Side-chain preferences of a minibinder against an archaeal pyridoxamine 5'-phosphate oxidase domain protein

The starting design is a 65-residue helical minibinder that lays its first and third helices against an archaeal pyridoxamine 5'-phosphate oxidase N-terminal domain-containing protein. All structures and binding effects here are computed, and only experiments could confirm them.

Target sequence: MEVEMSEEIKQMLDENIVYLATSTTEGKPNVVPVGLAHAISDEEVLIVDVLFKKTRRNLEENPQVAISFTDVKRLESYQLKGKAKIFKNGEIFEKAFDIMRKKAEKRKESLGEIENPEISERARRISEMHKRLRPKAAVLITIEEIYSHIPKGVERR

Starting binder sequence: DKEDEEGEGAAQMINIMLDIAAKLVLSGKLTKEFVESFKSYTESVKKFMDPDFYKDLIKLIDDLL

Computed backbone of the complex, before any changes:
């Protein structure tokens, strides 16, 4: 059966800290939090590689990955397993920049960026600092398995 | 090098905390507690950062208090 992420899973990827698990070919694991994970289709998650080191080395030799996240507001937890590819340029890489930029713009628009000059200046300074952490690569994960843990009585959304 | 694993985690956490800080500022929910935690963490991982970036980041964090 083809694996498809629900709209709720896609939203939770945007809203929560996501952990990326990778390993050597011998199975030695590595787990790090990631700052941006975004579903670009029903089965693909894009992660930006801003500061990967051991994670990048693992991905270069072993494409098997898992991501995990917990949404405490919904009281739900997920593990998504799949295979990763690294893109240092090209269309997928440029999409990572576009997604980062769009999320920053959407955040400003939704909160009325000019309502309070002090808030607007603080947000601008944080954004400028954040931009100094430029992506070095994009990691595209094709999801193959979804495991969900949803307590009884919470599944209605 | 041999600090790559620790530096990777530190760098990713700084990236995450910047994103969280932006969200909290824009929603009017930034607290002194969060900013103090951000500063303390940033200081604890100073050795994994470019010195100029660290200096500018600490200045930004101090100005959020």
């Amino acid at each position: 059966m083809e694996v498809e992420m629900s709209e709720e899973i896609k939203q939770m990827l945007d809203e929560n800290i996501v952990y990326l698990a990778t390993s050597t070919t011998e199975g030695k694991p590595n787990v790090v939090p990631v700052g941006l994970a975004h579903a670009i289709s029903d089965e693909e998650v894009l992660i930006v590689d801003v500061l990967f080191k051991k994670t990048r080395r693992n991905l270069e030799e072993n494409p098997q990955v898992a991501i995990s996240f917990t949404d405490v507001k919904r009281l739900e937890s997920y593990q998504l397993k799949g295979k990763a590819k690294i893109f240092k340029n090209g269309e997928i890489f440029e999409k990572a920049f576009d997604i980062m930029r769009k999320k920053a713009e959407k955040r400003k628009e939704s909160l009325g960026e000019i309502e309070n000059p002090e808030i607007s200046e603080r947000a601008r300074r944080i954004s400028e600092m954040h931009k100094r952490l430029r992506p070095k690569a994009a990691v595209l994960i094709t999801i193959e398995e979804i495991y969900s843990h949803i307590p009884k009585g919470v599944e209605r959304r | 090098d041999k600090e790559d694993e620790e530096g990777e985690g530190a760098a990713q956490m700084i990236n995450i905390m910047l994103d969280i800080a932006a969200k909290l500022v824009l929603s009017g929910k930034l607290t002194k507690e969060f900013v103090e935690s951000f500063k303390s963490y940033t200081e604890s991982v100073k050795k994994f950062m470019d010195p100029d970036f660290y200096k500018d980041l600490i200045k930004l964090i101090d100005d959020l208090l």

Early in the binder's first helix, Glu8 hydrogen bonds to target Asn30 and Thr55 and to the backbone of Lys53 and Thr55. Further along, binder Gln12 and Ile16 rest on target Pro33, binder Asp19 pairs with target Arg107, and binder Val25 and Leu26 meet a helical surface around target Ala123. The third helix lies along the target from Arg122 to Leu133. Each candidate is made from, and compared with, the best design so far, called the parent sequence.

Phe53→Glu, in the binder's third helix, ranks worse than the starting design. The phenylalanine ring lies against target Met129, Arg132 and Leu133, whereas glutamate reaches only Leu133 and forms no salt bridge with the arginine. Binder Asn15 also loses its hydrogen bond to target His130. A carboxylate is probably a poor cover for this largely nonpolar patch.

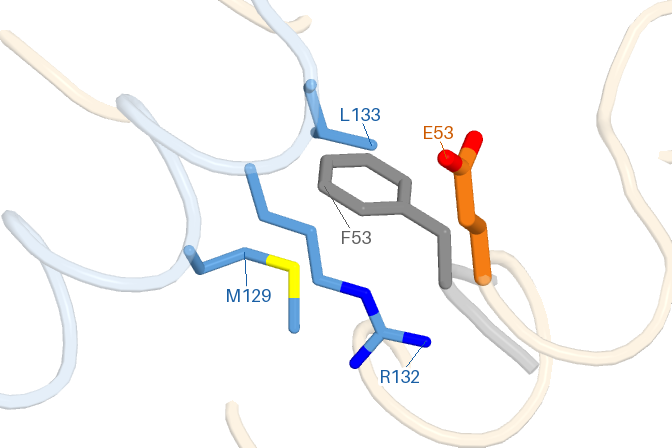
Phe53→Glu beside target Met129, Arg132 and Leu133, with the old side chain in gray, the new one in orange and target residues in blue. In every panel, a dashed line is a polar contact in that particular model; only those that persist from model to model count as bonds in the text.

Glu8→His/Asp19→Thr is predicted to bind worse. Histidine gives up the hydrogen bonds around target Thr55 and instead lies along Val50, Leu51 and Phe52, bonding to the Leu51 backbone. Threonine, being neutral, cannot keep the salt bridge to target Arg107. Either loss from the first helix could account for the result.

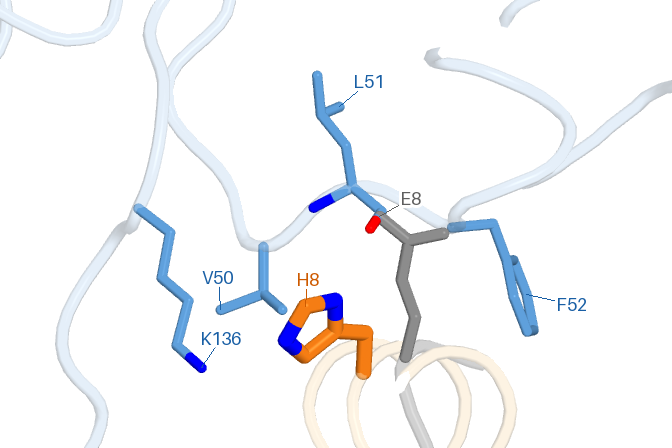
Glu8→His near target Val50, Leu51 and Phe52, with the old binder laid onto the new pose.

The calculation disfavors Leu26→Phe/Asp56→Ala. At binder position 26, the ring keeps target Leu111 and reaches Ile114 but leaves Arg107 and Ala123. In the third helix, alanine removes the salt bridge to target Arg132 and only grazes the surface. The missing charge pair is a plausible cost, though its share cannot be separated from that of the ring.

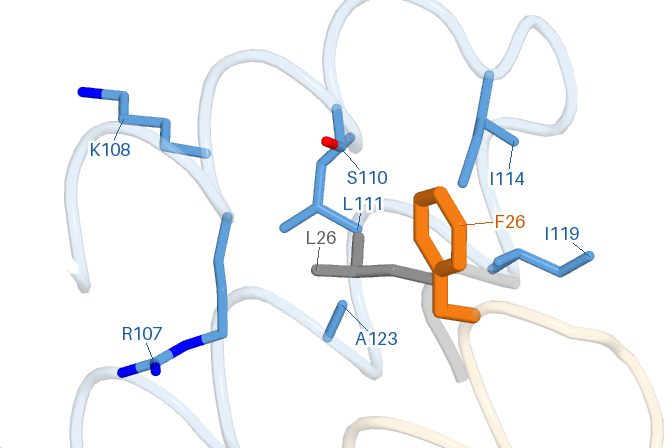
Leu26→Phe among target Arg107, Leu111, Ile114 and Ala123.

Leu26→Ile ranks about the same as the parent sequence, which keeps its leucine. Isoleucine holds on to target Leu111 and Ala123 and exchanges Arg107 for Ile114. The patch seems to accept an aliphatic side chain of this size wherever it branches.

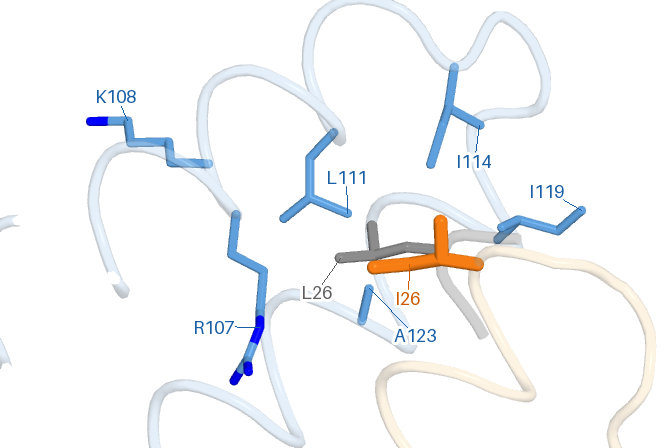
Leu26→Ile with target Arg107, Leu111, Ile114 and Ala123.

Ala21→Met is predicted to bind better and enters the parent sequence. From this spot on the first helix, alanine hardly reaches target Ile126, while methionine settles against it. The longer, flexible side chain probably fills a gap and buries more of the isoleucine's nonpolar surface.

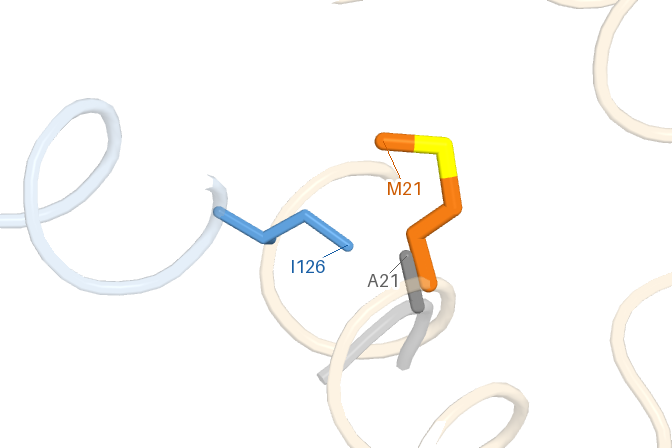
Ala21→Met next to target Ile126.

With Gln12→Arg, the candidate ranks far worse. Glutamine sits against target Pro33 and Phe52; arginine moves to Val32 and hydrogen bonds to the Pro33 backbone. One helical turn away, binder Glu8 loses its contact with target Val32 and its hydrogen bond to Asn30. The long, positive side chain appears to intrude on its neighbor's site.

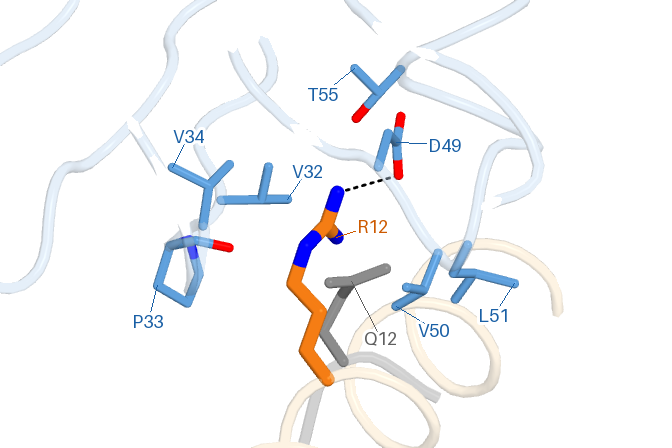
Gln12→Arg near target Val32, Pro33, Val50 and Thr55.

Gln12→Asn is disfavored by the calculation. The shorter amide stays on target Pro33 and bonds to its backbone but no longer touches Phe52, and binder Glu8 again loses its bond to target Asn30. Since both a longer and a shorter residue do this, glutamine may have the right reach to fit beside Glu8 without disturbing it.

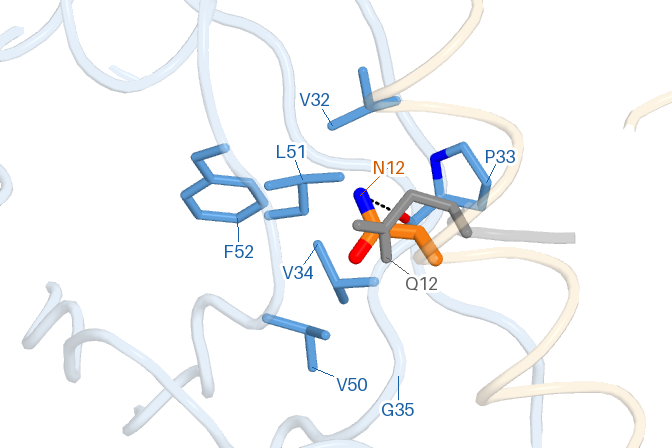
Gln12→Asn near target Pro33, Val34 and Phe52.

Asp1→Gly/Val25→Leu leaves predicted binding essentially unchanged and is not adopted. The binder's first residue only brushes target Arg57 in either form. Leucine at position 25 retains valine's contacts with target Ile119, Arg122 and Ala123 but drops Ile126, so the extra carbon brings no evident gain.

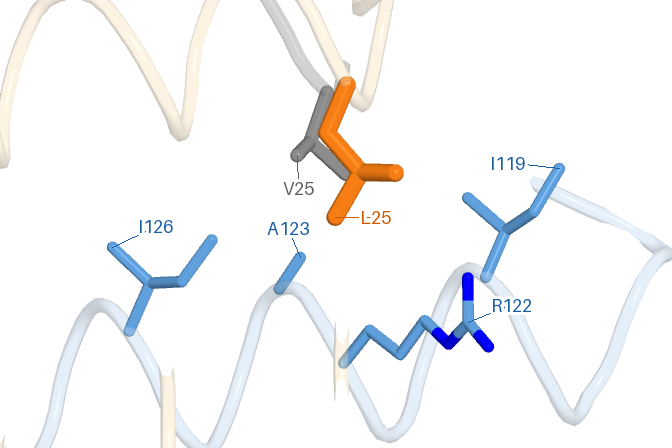
Val25→Leu among target Ile119, Arg122, Ala123 and Ile126.

Ile20→Gln ranks better and is carried forward with Met21. Neither side chain has a lasting contact with the target from this position in the first helix. Nearby, binder Ala22 gains contact with target Arg107 and binder Leu26 with target Ile114. The helix may settle a little differently, but the contacts offer no direct explanation.

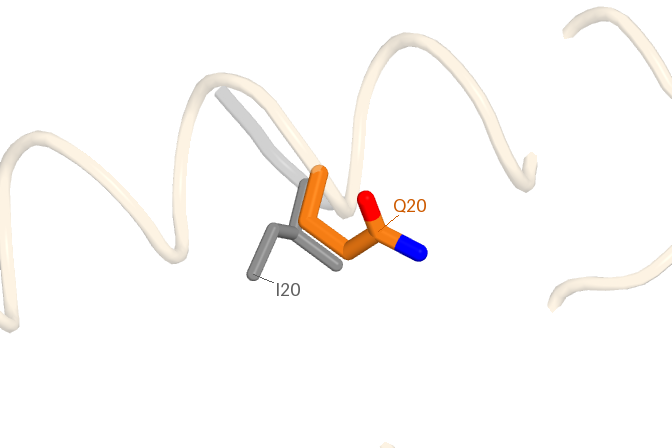
Ile20→Gln, with no target residue close enough to be drawn.

Glu8→Lys is predicted to bind far worse. The hydrogen bonds to target Asn30, Thr55 and the Lys53 backbone disappear, leaving lysine against Phe52 and close to the positive charge of Arg56. A carboxylate can accept hydrogen bonds from amides and hydroxyls, while lysine's charged amine can only donate them. Lost bonds and repulsion probably both contribute.

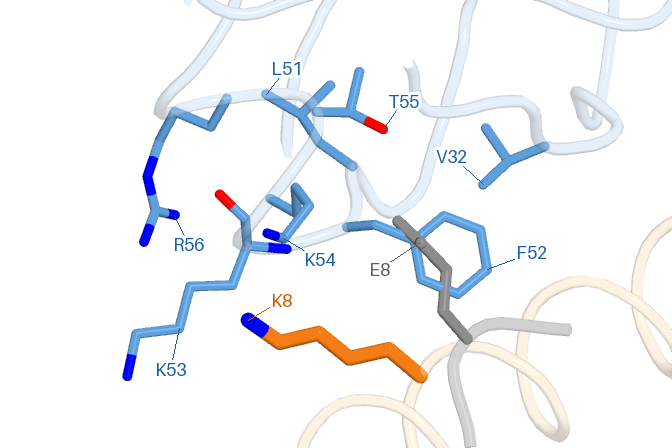
Glu8→Lys beside target Phe52, Lys53, Thr55 and Arg56.

The calculation strongly disfavors Leu60→Pro/Asp63→Glu. In the parent sequence, Leu60 covers target Arg125, Ile126 and Met129, and binder Asp63 forms a salt bridge with that arginine. The candidate cannot be placed reliably on the target, so its contacts are unknown. Proline lacks the backbone hydrogen that a helix needs and is the likelier culprit, although it is not tested alone.

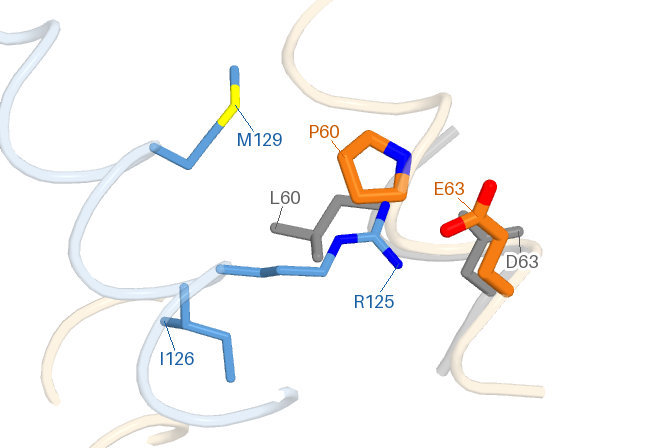
Leu60→Pro/Asp63→Glu laid onto the earlier design's pose, beside target Arg125, Ile126 and Met129.

Glu5→Val/Glu8→Asn ranks far worse. Valine loses the contact that binder Glu5 makes with target Lys54. Asparagine merely skims target Leu51, Phe52 and Lys53, with none of Glu8's hydrogen bonds. Its amide may be too short for the site, and both substitutions remove negative charge beside a basic stretch of the target.

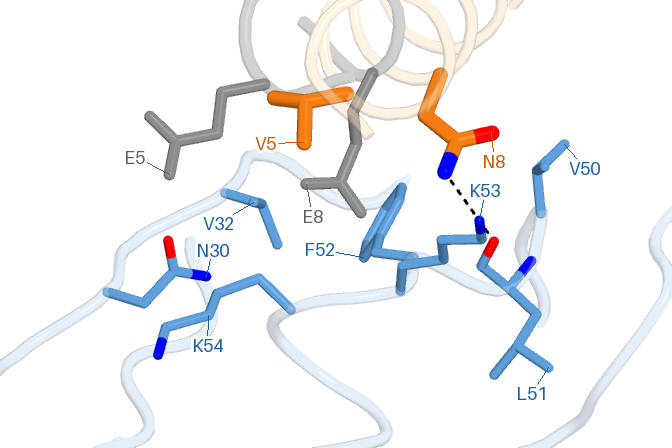
Glu5→Val/Glu8→Asn near target Asn30, Phe52, Lys53 and Lys54.

For Asn15→Trp, the calculation shows no clear preference, and asparagine stays. Asparagine, midway along the first helix, hydrogen bonds to target His130 and touches Leu133. Tryptophan touches both, spreads over Gly35, Val48, Val50 and Met100, and bonds to the Gly35 backbone. Losses elsewhere, including the backbone hydrogen bond from binder Leu64 to target Arg122, may offset this wider footprint.

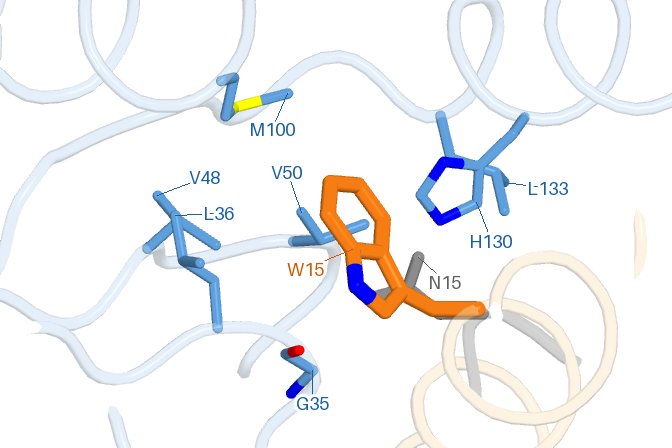
Asn15→Trp among target Gly35, Val48, Val50, Met100, His130 and Leu133.

Glu5→Trp/Glu8→Gln is predicted to bind much worse. Tryptophan finds no stable partner in place of target Lys54, and glutamine leaves the site around target Thr55, retaining only a faint contact with Leu51. Glutamine has nearly the shape of glutamate, which suggests that charge matters at position 8, though the tryptophan may share the blame.

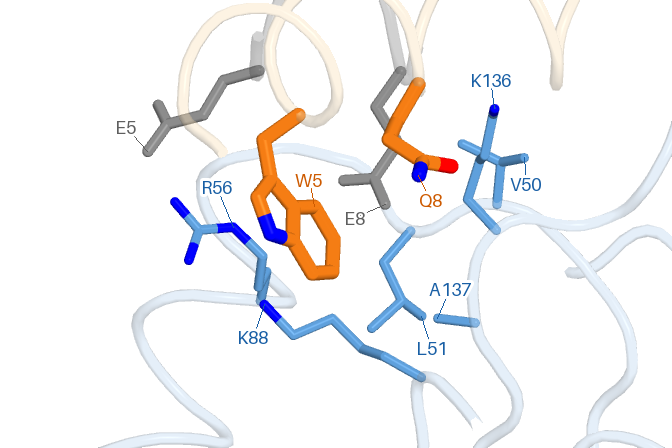
Glu5→Trp/Glu8→Gln near target Val50, Leu51 and Arg56, with the old binder laid onto the new pose.

Gly9→Ile is favored by the calculation and joins Met21 and Gln20 in the parent sequence. Glycine makes no persistent target contact, whereas isoleucine rests on Val32 in a target strand. The added nonpolar contact is a likely reason, and replacing a flexible glycine may also steady the helix next to binder Glu8.

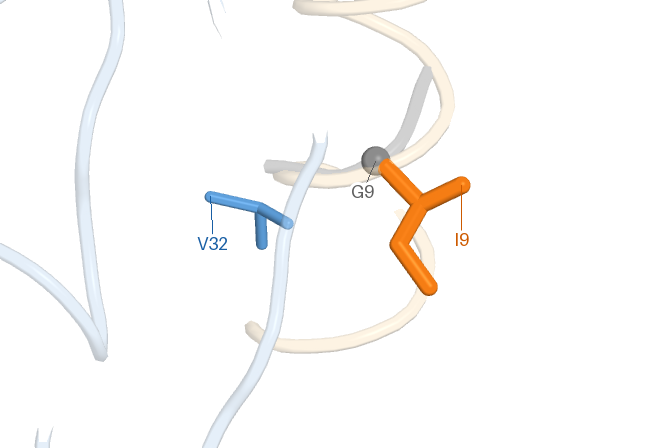
Gly9→Ile next to target Val32.

Ala11→Phe ranks worse. Both side chains lie against Leu51 in a target loop, so the ring adds bulk to the first helix without finding another partner. Space may be limited here, but the contacts alone do not explain the decline.

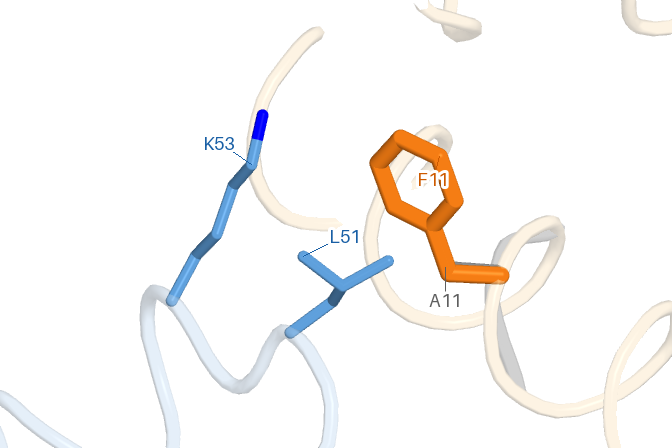
Ala11→Phe beside target Leu51 and Lys53.

The candidate carrying Asp19→His/Leu60→Glu is strongly disfavored by the calculation. Histidine keeps aspartate's contact with target His130 but loses the salt bridge to Arg107. Glutamate gains a salt bridge to target Arg125 while letting go of Ile126. The new charge pair apparently cannot make up for losing the old one, for placing a carboxylate on a nonpolar patch, or for both.

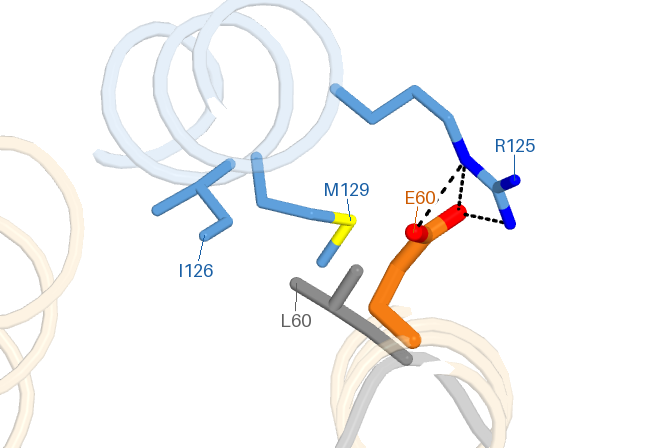
Leu60→Glu with target Arg125, Ile126 and Met129.

Ile16→Asn/Leu26→Phe ranks far worse. Isoleucine sits on target Pro33 and Val34, which the polar asparagine scarcely touches, and binder Gln12 loses a hydrogen bond to the backbone of target Val50. Phenylalanine adds target Ser110 and Ile114 but again leaves Ala123. Weaker nonpolar contact at position 16 is a reasonable suspect, though the ring may also contribute.

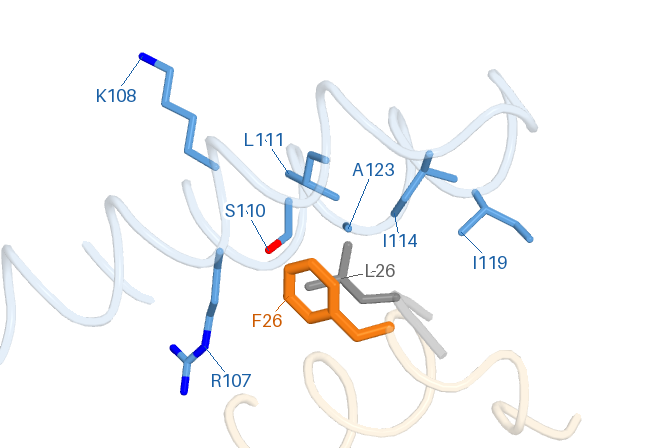
Leu26→Phe among target Arg107, Ser110, Leu111, Ile114 and Ala123.

Asp4→Glu/Ala22→Glu is predicted to bind better, and both substitutions are kept. Binder Glu4 preserves aspartate's contact with target Lys53 and its salt bridge to Arg57. Where alanine barely reaches the target, Glu22 lies against Arg107, Ile126 and Ser127 and forms a salt bridge with the arginine. The new contacts point to position 22, but no candidate separates the two changes.

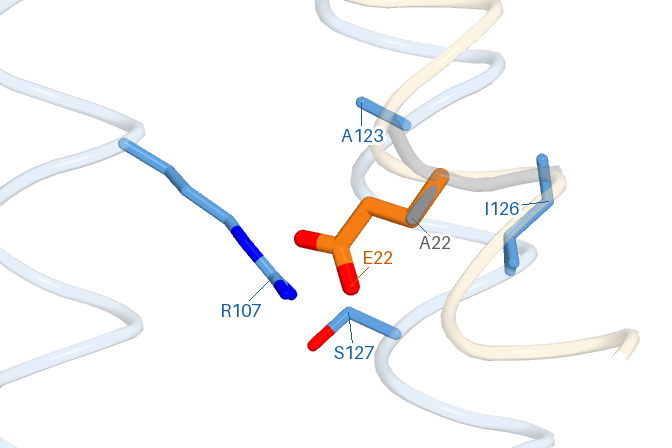
Ala22→Glu beside target Arg107, Ile126 and Ser127.

This candidate is the best overall. It carries Asp4→Glu/Gly9→Ile/Ile20→Gln/Ala21→Met/Ala22→Glu, ranks far better than the starting design, and has a confidently predicted interface.

Final binder sequence: DKEEEEGEIAAQMINIMLDQMEKLVLSGKLTKEFVESFKSYTESVKKFMDPDFYKDLIKLIDDLL

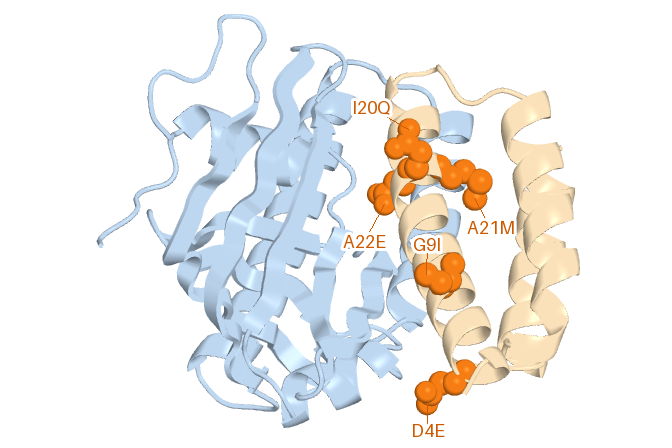
The final complex, with the target in pale blue, the binder in pale orange and side chains that differ from the start as orange spheres.

The predictions favor a binder that covers the target's nonpolar patches and places acidic groups beside its arginines. The clearest preference is for glutamate at binder position 8, bonded to target Asn30, Thr55 and the neighboring backbone; every candidate that replaces it ranks worse. Around it, they favor binder Gln12, a small Ala11, and Ile9 against target Val32.

Further along, the favored design sets binder Met21 on target Ile126 and binder Phe53 over target Met129 and Leu133, with aliphatic side chains at positions 25 and 26. Glutamine is preferred to isoleucine at position 20, away from the contact surface. Support for the binder's nonpolar Ile16 and Leu60 comes only from paired substitutions, as does support for its acidic residues: position 4 facing target Arg57, 19 and 22 facing Arg107, 56 facing Arg132, and 63 facing Arg125.

The calculations argue against positive charge at binder positions 8 and 12, charged or polar replacements for the nonpolar contacts, and probably proline within the third helix. They give no reason to add bulk for its own sake, since an aromatic ring is neutral at position 15 and disfavored at 11. A larger side chain looks most useful where a glycine or alanine falls short of the target and the replacement matches the chemistry of the surface it reaches.